The target was a metalloendopeptidase from Neopterygii: MLAAFKMISDQTCILFHEYTNEMNYIEFISGTGCASYVGFQGGAQPLYFGRGCNVGNLCHELMHALGLHHEHTQPDRDQFVTIQWDNVVSGKEDNFKVKEGDTQDLPYDYDSIMHYGMYYFSSNRNPTIDSKKSGVQIGQRNHLSPLDIARLNKLYQCE

The starting design was a 79-residue minibinder: GSSLNYDIELRMIKEERRRSPDGRVETIRRTFVLEMTSEDGRETLWVLMTITIERRRGEVEAYVRLRRLSEEEAARLLS

The two are predicted to dock like this:
């Protein structure tokens, strides 16, 4: 959790505080290791995400909590990706629909930490999202892109 | 099972907005249920996340609280 907070705070005006009350919390080791547990004494089981650390996945969820949506649902998405509807798990189609809103005058970002990967919600191990631009990867969870940072700073009027 | 990464699905169940009497501080509190599913689909963990965002001129502070939920608690919150 702390490393995910730092990923955002280092490049925005947003300061995170972990508000530990009577609950356990999890400290994550960035980039290279497993999730590690750091909790205070209490009756609740500590939260555990398994052996692999994924600071980027937690950062992705924090971006949602801060009000950002998935990149592939932007109003202009059909200019940049193709949704393979036949490959989407039945009942999960709404996750691929365009959401109303604006692009904040920022371009579409294949490298966004908020972009789905090629196989997300795949029913048959075939791609659910194909990029229209050759040679790009989608679905990274390793870093905030320059445009992720710009979207946060715009949304919260940093500087 | 083996140790696996989790896919996380976040669903907002509550949002509250308040302004200070002088209009200088806006507070947004969002409450989410996180459904964390192991990659092999065999295990689901439920987490309650509350984020409280205090926004002042040029400053944003976010307070995050996490609590594990039983499956029964999660079902009640999502019903």
């Amino acid at each position: 959790m702390l490393a995910a907070f730092k990923m955002i705070s280092d490049q925005t005006c947003i300061l995170f505080h972990e508000y530990t009350n009577e609950m356990n919390y999890i400290e994550f080791i960035s980039g290279t290791g497993c999730a590690s547990y750091v909790g205070f004494q209490g009756g609740a089981q500590p939260l555990y995400f398994g052996r692999g650390c994924n600071v980027g996945n937690l950062c992705h969820e924090l971006m949602h909590a801060l009000g950002l949506h998935h990149e592939h649902t932007q109003p202009d998405r059909d200019q940049f990706v193709t949704i393979q509807w036949d490959n989407v798990v039945s009942g999960k189609e709404d996750n691929f629909k365009v959401k109303e809103g604006d692009t904040q005058d920022l371009p579409y970002d294949y490298d966004s930490i908020m972009h789905y990967g090629m196989y997300y919600f795949s029913s048959n191990r075939n791609p659910t999202i194909d990029s229209k631009k050759s040679g790009v990867q989608i679905g990274q969870r390793n870093h905030l892109s320059p445009l992720d940072i710009a979207r946060l700073n715009k949304l919260y009027q940093c500087e | 099972g083996s140790s696996l990464n989790y896919d996380i699905e976040l669903r907002m169940i509550k949002e509250e907005r308040r302004r200070s009497p002088d209009g200088r501080v806006e507070t947004i509190r969002r409450t989410f249920v996180l459904e964390m599913t192991s990659e092999d689909g065999r295990e689901t963990l439920w987490v309650l996340m509350t984020i409280t965002i205090e926004r002042r001129r040029g400053e944003v502070e976010a307070y995050v609280r996490l609590r594990r939920l039983s499956e029964e608690e999660a079902a009640r919150l999502l019903s």

Every structure and binding outcome here was predicted by computation, and none was measured.

The first candidate combined p.Leu4Gln, p.Leu66Arg and p.Arg67Gln, at binder positions that had only grazed the target. These mutations were predicted to be unfavorable to binding, and the starting design remained the running best. Binder Arg66 formed a salt bridge with target Glu61, but the binder shifted and lost loop contacts with target Phe49 and Arg51, which may have outweighed the gain.

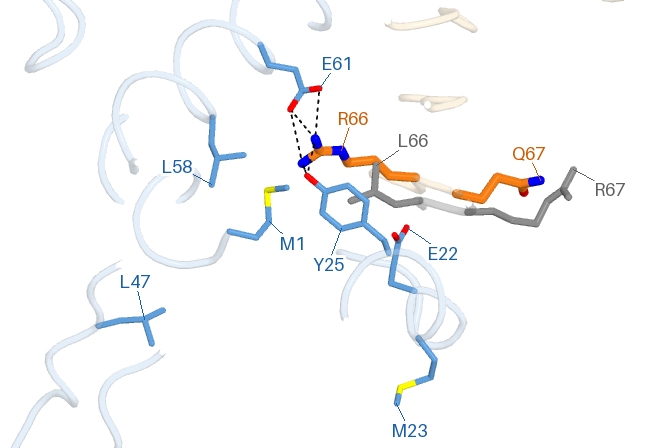
The sites of p.Leu66Arg and p.Arg67Gln, with old side chains gray, new ones orange and target residues, including Met1 and Glu61, blue. These views use one predicted model apiece and draw its polar contacts as dashes; a bond that most other predictions lack is treated as absent in the text.

Next came p.Glu9Gln and p.Val64Ile. The glutamate had paired with target Lys92, while the valine lay against target Phe5 and Phe16. The target was expected to be bound about as well as by the running best, which was retained. The salt bridge disappeared, but binder Ile64 preserved the packing and backbone hydrogen bonds, suggesting room for an extra carbon.

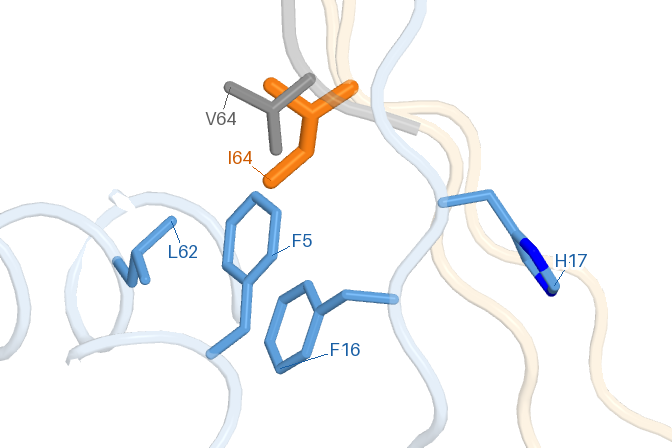
The site of p.Val64Ile, with target Phe5 and Phe16.

Another candidate carried p.Leu10Phe, p.Val47Ile and p.Ala62Tyr. Binder Leu10 had touched target Glu61 and His64, the valine had no steady partner, and the alanine lay along the target strand at Phe16. Predicted binding suffered greatly, and the set was dropped. No reliable complex emerged; a tyrosine ring might have crowded the paired strands, though its effect was not isolated.

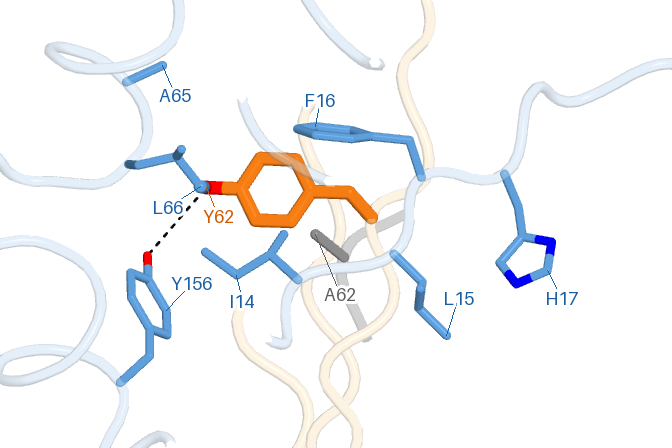
The site of p.Ala62Tyr, with target Phe16 and Leu66.

Of the residues replaced by p.Leu45Glu, p.Glu61Trp and p.Arg68His, only binder Glu61 had a steady partner, target His17. These mutations left modelled binding about as it was and were not kept. The tryptophan rested on target Leu15 and His17, perhaps offsetting the hydrogen bonds lost as the binder shifted.

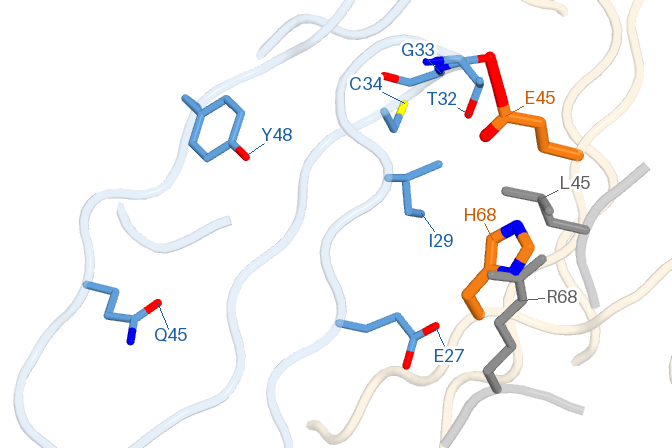
The sites of p.Arg68His and p.Leu45Glu, with target Glu27 and Tyr48.

The mutations p.Arg30Tyr and p.Ile51Leu replaced an arginine hydrogen-bonded to the backbone of target Ala65 and an isoleucine touching target Ala65 and Leu66. Computed affinity went down sharply, and both were discarded. The binder could not be placed with confidence, possibly because this helical patch needed the arginine's reach or the isoleucine's shape.

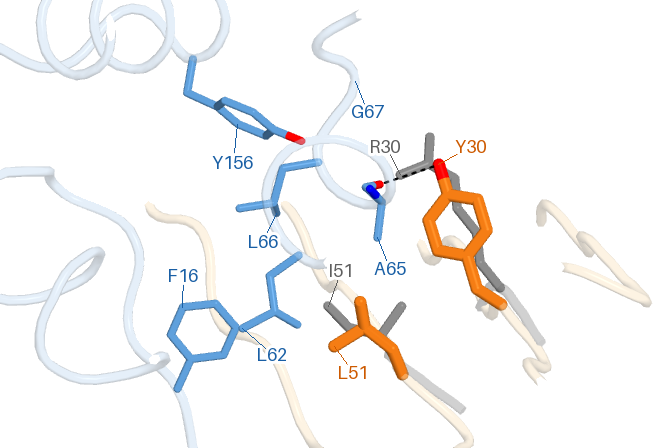
The sites of p.Arg30Tyr and p.Ile51Leu, with target Ala65 and Leu66.

In p.Arg55Lys, p.Ala62Leu and p.Arg68Tyr, the first arginine had hydrogen-bonded to target Gln157, the alanine had touched target Phe16, and the second arginine had been unengaged. The variant was predicted to lose affinity and was set aside. Its placement was uncertain, with crowding at binder position 62 again a possible cause.

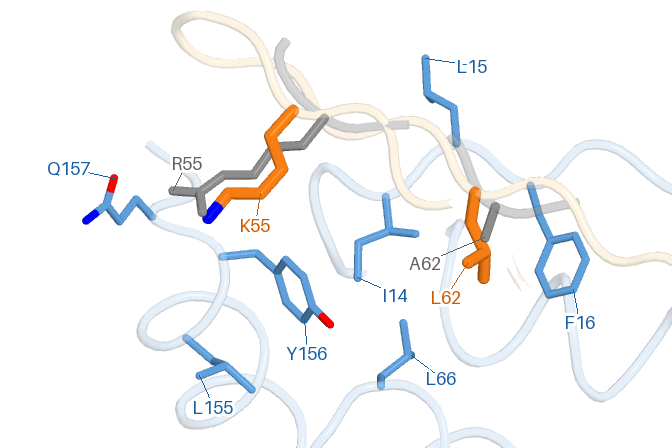
The sites of p.Ala62Leu and p.Arg55Lys, with target Phe16 and Gln157.

The pair p.Tyr6Met and p.Leu66Phe altered a loop tyrosine resting on target Phe49 and a strand leucine with only glancing contacts. It seemed favorable to modelled binding and became the running best. Binder Met6 met target Cys53, while binder Phe66 brushed target Leu2, Phe5, Glu18 and Ile26. The ring may have suited this largely nonpolar patch, but such light contacts explained little.

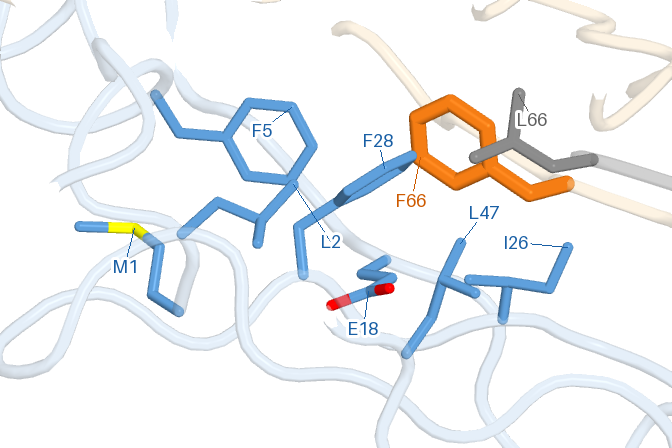
The site of p.Leu66Phe, with target Leu2, Phe5 and Ile26.

Then came p.Glu9Ile and p.Val60Phe. The glutamate now lacked a steady partner, whereas the valine nestled against target Cys13, Ile14 and Tyr156. The target was expected to be bound far worse than by the running best, which stood. Binder Phe60 lost both packing and backbone hydrogen bonding with target Cys13, suggesting that its bulk pried the strand ends apart.

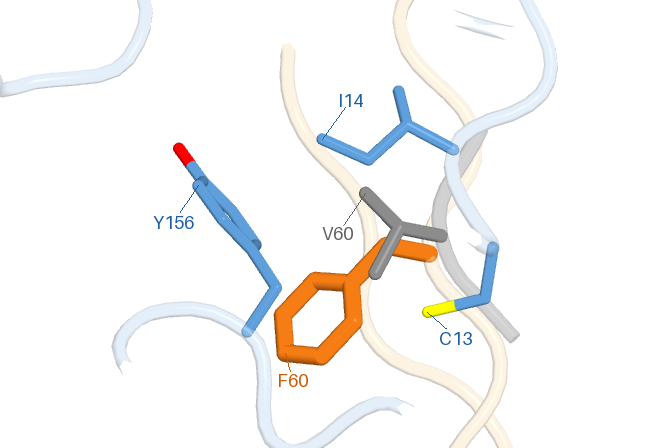
The site of p.Val60Phe, with target Cys13, Ile14 and Tyr156.

The next candidate joined p.Leu45Lys, p.Ile53Lys and p.Val60Ala. The leucine had touched target Leu47, the isoleucine target Leu66 and Tyr156, and the valine the adjoining patch. Predicted binding suffered badly, so none was kept. No dependable arrangement was found; placing charges against nonpolar surfaces while shrinking the valine was plausibly costly.

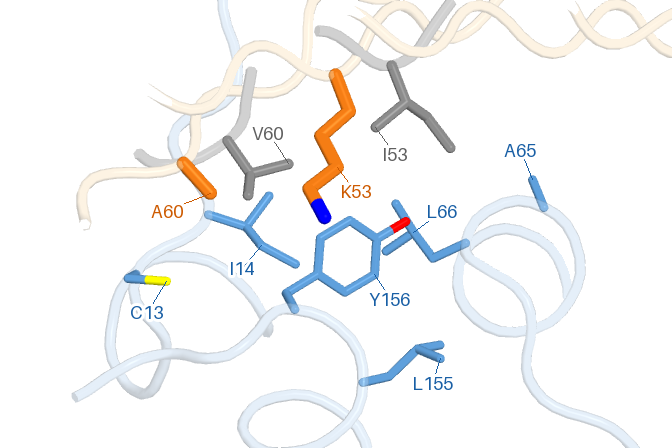
The sites of p.Val60Ala and p.Ile53Lys, with target Ile14, Leu66 and Tyr156.

The mutations p.Leu4Trp and p.Ala62Ile enlarged a loosely engaged loop residue and the alanine facing target Phe16. Together they greatly weakened computed binding and were dropped. No trustworthy contacts could be read, but the result again fitted a shortage of space at binder position 62.

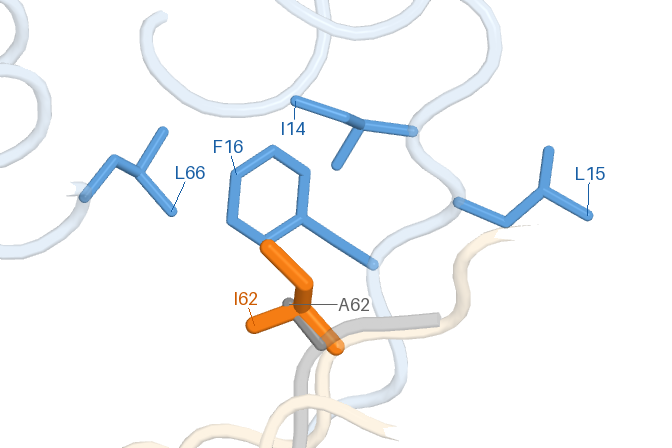
The site of p.Ala62Ile, with target Ile14 and Phe16.

With p.Leu4Tyr, p.Ile51Tyr and p.Tyr63Thr, the same loop leucine changed alongside residues that had touched target Ala65, Leu66 and His17. Predicted affinity went down steeply, leaving the running best in place. The complex was poorly defined, as after the earlier replacement of binder Ile51, hinting that shape mattered there.

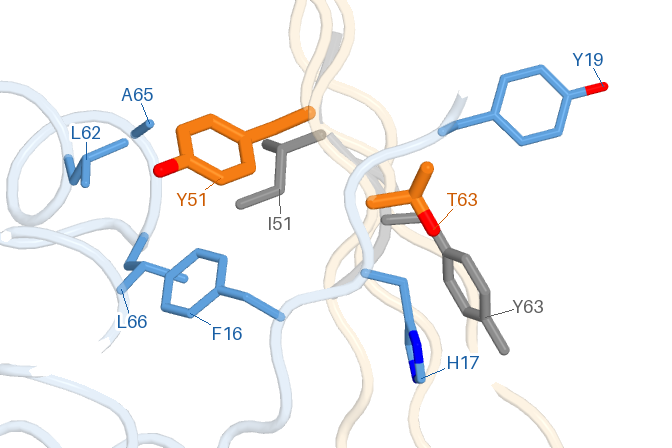
The sites of p.Ile51Tyr and p.Tyr63Thr, with target His17 and Ala65.

Another candidate bore p.Met6Ala, p.Glu39Pro and p.Ala62Thr, where the old residues had met target Cys53, Arg51 (faintly) and Phe16, respectively. It was expected to lose affinity and was not adopted. Binder Thr62 kept the strand pairing and Pro39 reached target Phe49, but binder Ala6 had no steady partner. Lost packing on target Cys53, His17 and His64 may have been responsible.

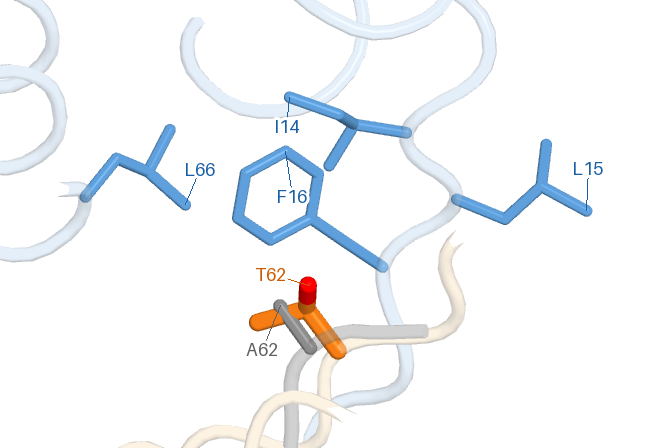
The site of p.Ala62Thr, with target Leu15 and Phe16.

The set p.Val47Ser, p.Arg55His and p.Val60Thr replaced an unengaged valine and two residues lying against target Tyr156. It appeared unfavorable to computed binding and was discarded. Binder Ser47 hydrogen-bonded to target Tyr25, but the binder moved, and its Thr60 no longer packed against target Cys13. A hydroxyl in place of a methyl may have suited that nonpolar site poorly.

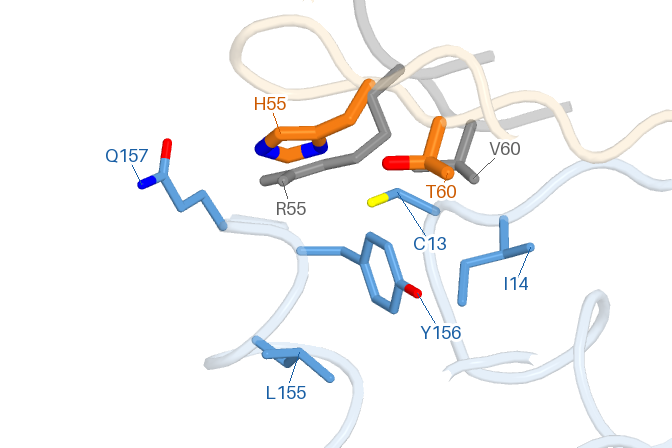
The sites of p.Val60Thr and p.Arg55His, with target Cys13 and Tyr156.

Next were p.Leu10Gln, p.Thr37Val and p.Leu45Met. Binder Leu10 had lain against target Glu61 and His64, the threonine had been unengaged, and binder Leu45 had touched target Leu47. The target was predicted to be bound better, and this candidate became the running best. The glutamine hydrogen-bonded to the side chain and backbone of target Glu61, the methionine reached target Phe49, and binder Asp7 engaged target His60. An amide probably suited the carboxylate better than a hydrocarbon had, though credit could not be assigned singly.

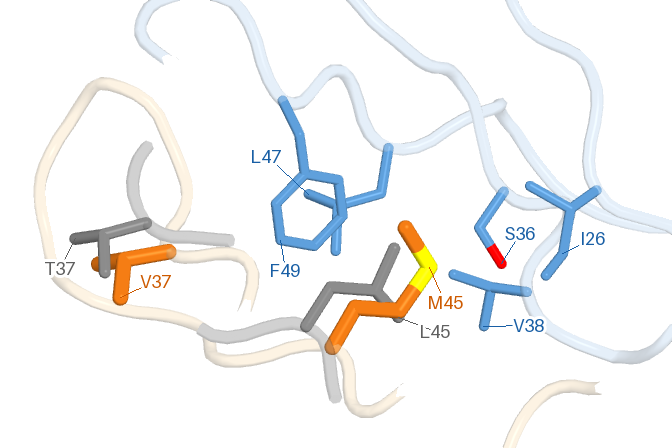
The sites of p.Leu45Met and p.Thr37Val, with target Leu47 and Phe49.

Before p.Leu4Asn, p.Arg55Val and p.Glu61Asp, the leucine had touched target Tyr119 and Ser122, the arginine target Tyr156, and the glutamate target His17. Modelled binding improved, and all were carried forward. The valine and aspartate kept their predecessors' partners, the asparagine grazed target Tyr120, and binder Arg65 regained a salt bridge with target Glu22. Shorter side chains may have made the same contacts with less flexibility to surrender.

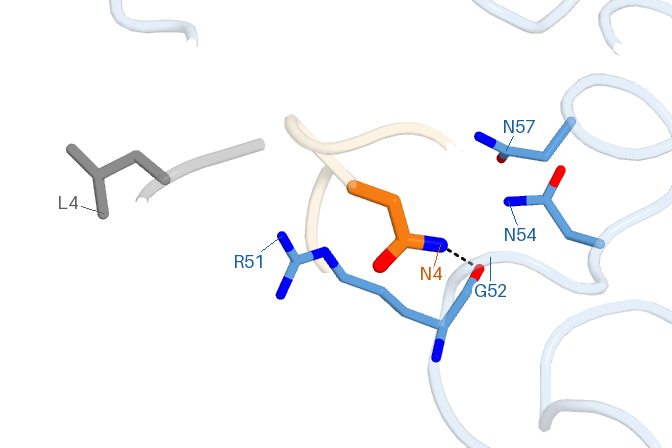
The site of p.Leu4Asn, with the old binder overlaid on the new pose beside target Gly52, Asn54 and Asn57.

Among p.Ile8Val, p.Arg11His and p.Arg24Lys, only the first altered a steady contact, that with target Gly52 and Glu61. These mutations weakened predicted binding and were not kept. Binder Val8 still touched target Glu61 but lost its backbone hydrogen bond there and its packing on target Gly52, suggesting that the longer isoleucine had helped seat the loop.

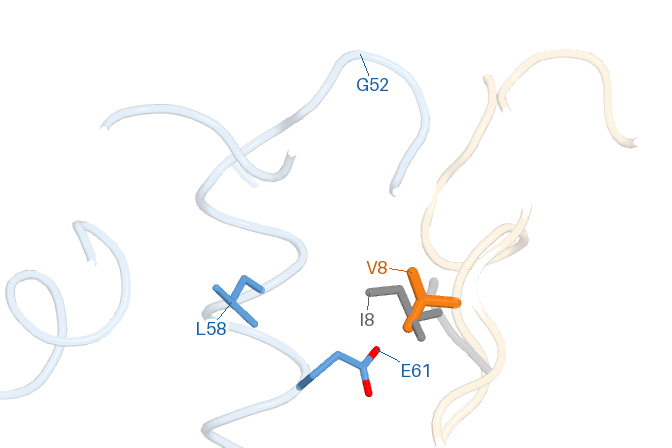
The site of p.Ile8Val, with target Gly52, Leu58 and Glu61.

The overall best design carried p.Leu4Asn, p.Tyr6Met, p.Leu10Gln, p.Thr37Val, p.Leu45Met, p.Arg55Val, p.Glu61Asp and p.Leu66Phe, and was predicted with a confident interface to bind far better than the start.

Its sequence was: GSSNNMDIEQRMIKEERRRSPDGRVETIRRTFVLEMVSEDGRETMWVLMTITIEVRRGEVDAYVRFRRLSEEEAARLLS

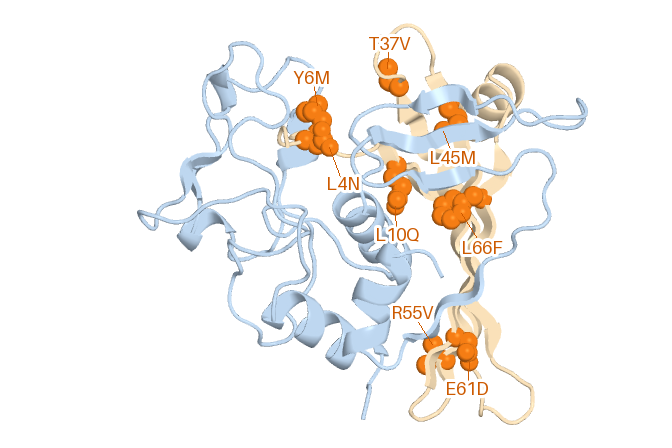
The whole final complex, with the target pale blue, the binder pale orange and side chains differing from the start as orange spheres.

The predictions favored a binder whose residues 60 to 64 paired, backbone to backbone, with target Cys13 to Tyr19. That strand did best with valine at 60, alanine at 62 and valine or isoleucine at 64. Beside it, binder Ile51, Ile53 and Val55 covered the nonpolar patch of target Ala65, Leu66 and Tyr156, while binder Arg30 held the target backbone. Methionine at binder positions 6 and 45 and phenylalanine at 66 supplied further packing.

Polar target residues were best met by polar partners: binder Gln10 for target Glu61, binder Asp7 for target His60 and Arg141, binder Asp61 for target His17, and binder Arg65 for target Glu22. The predictions disfavored enlarging binder Ala62, replacing its Val60 or Ile51, putting a charge at its position 53, or shortening its Ile8. Because mutations always came in groups, each single-position preference remained an inference.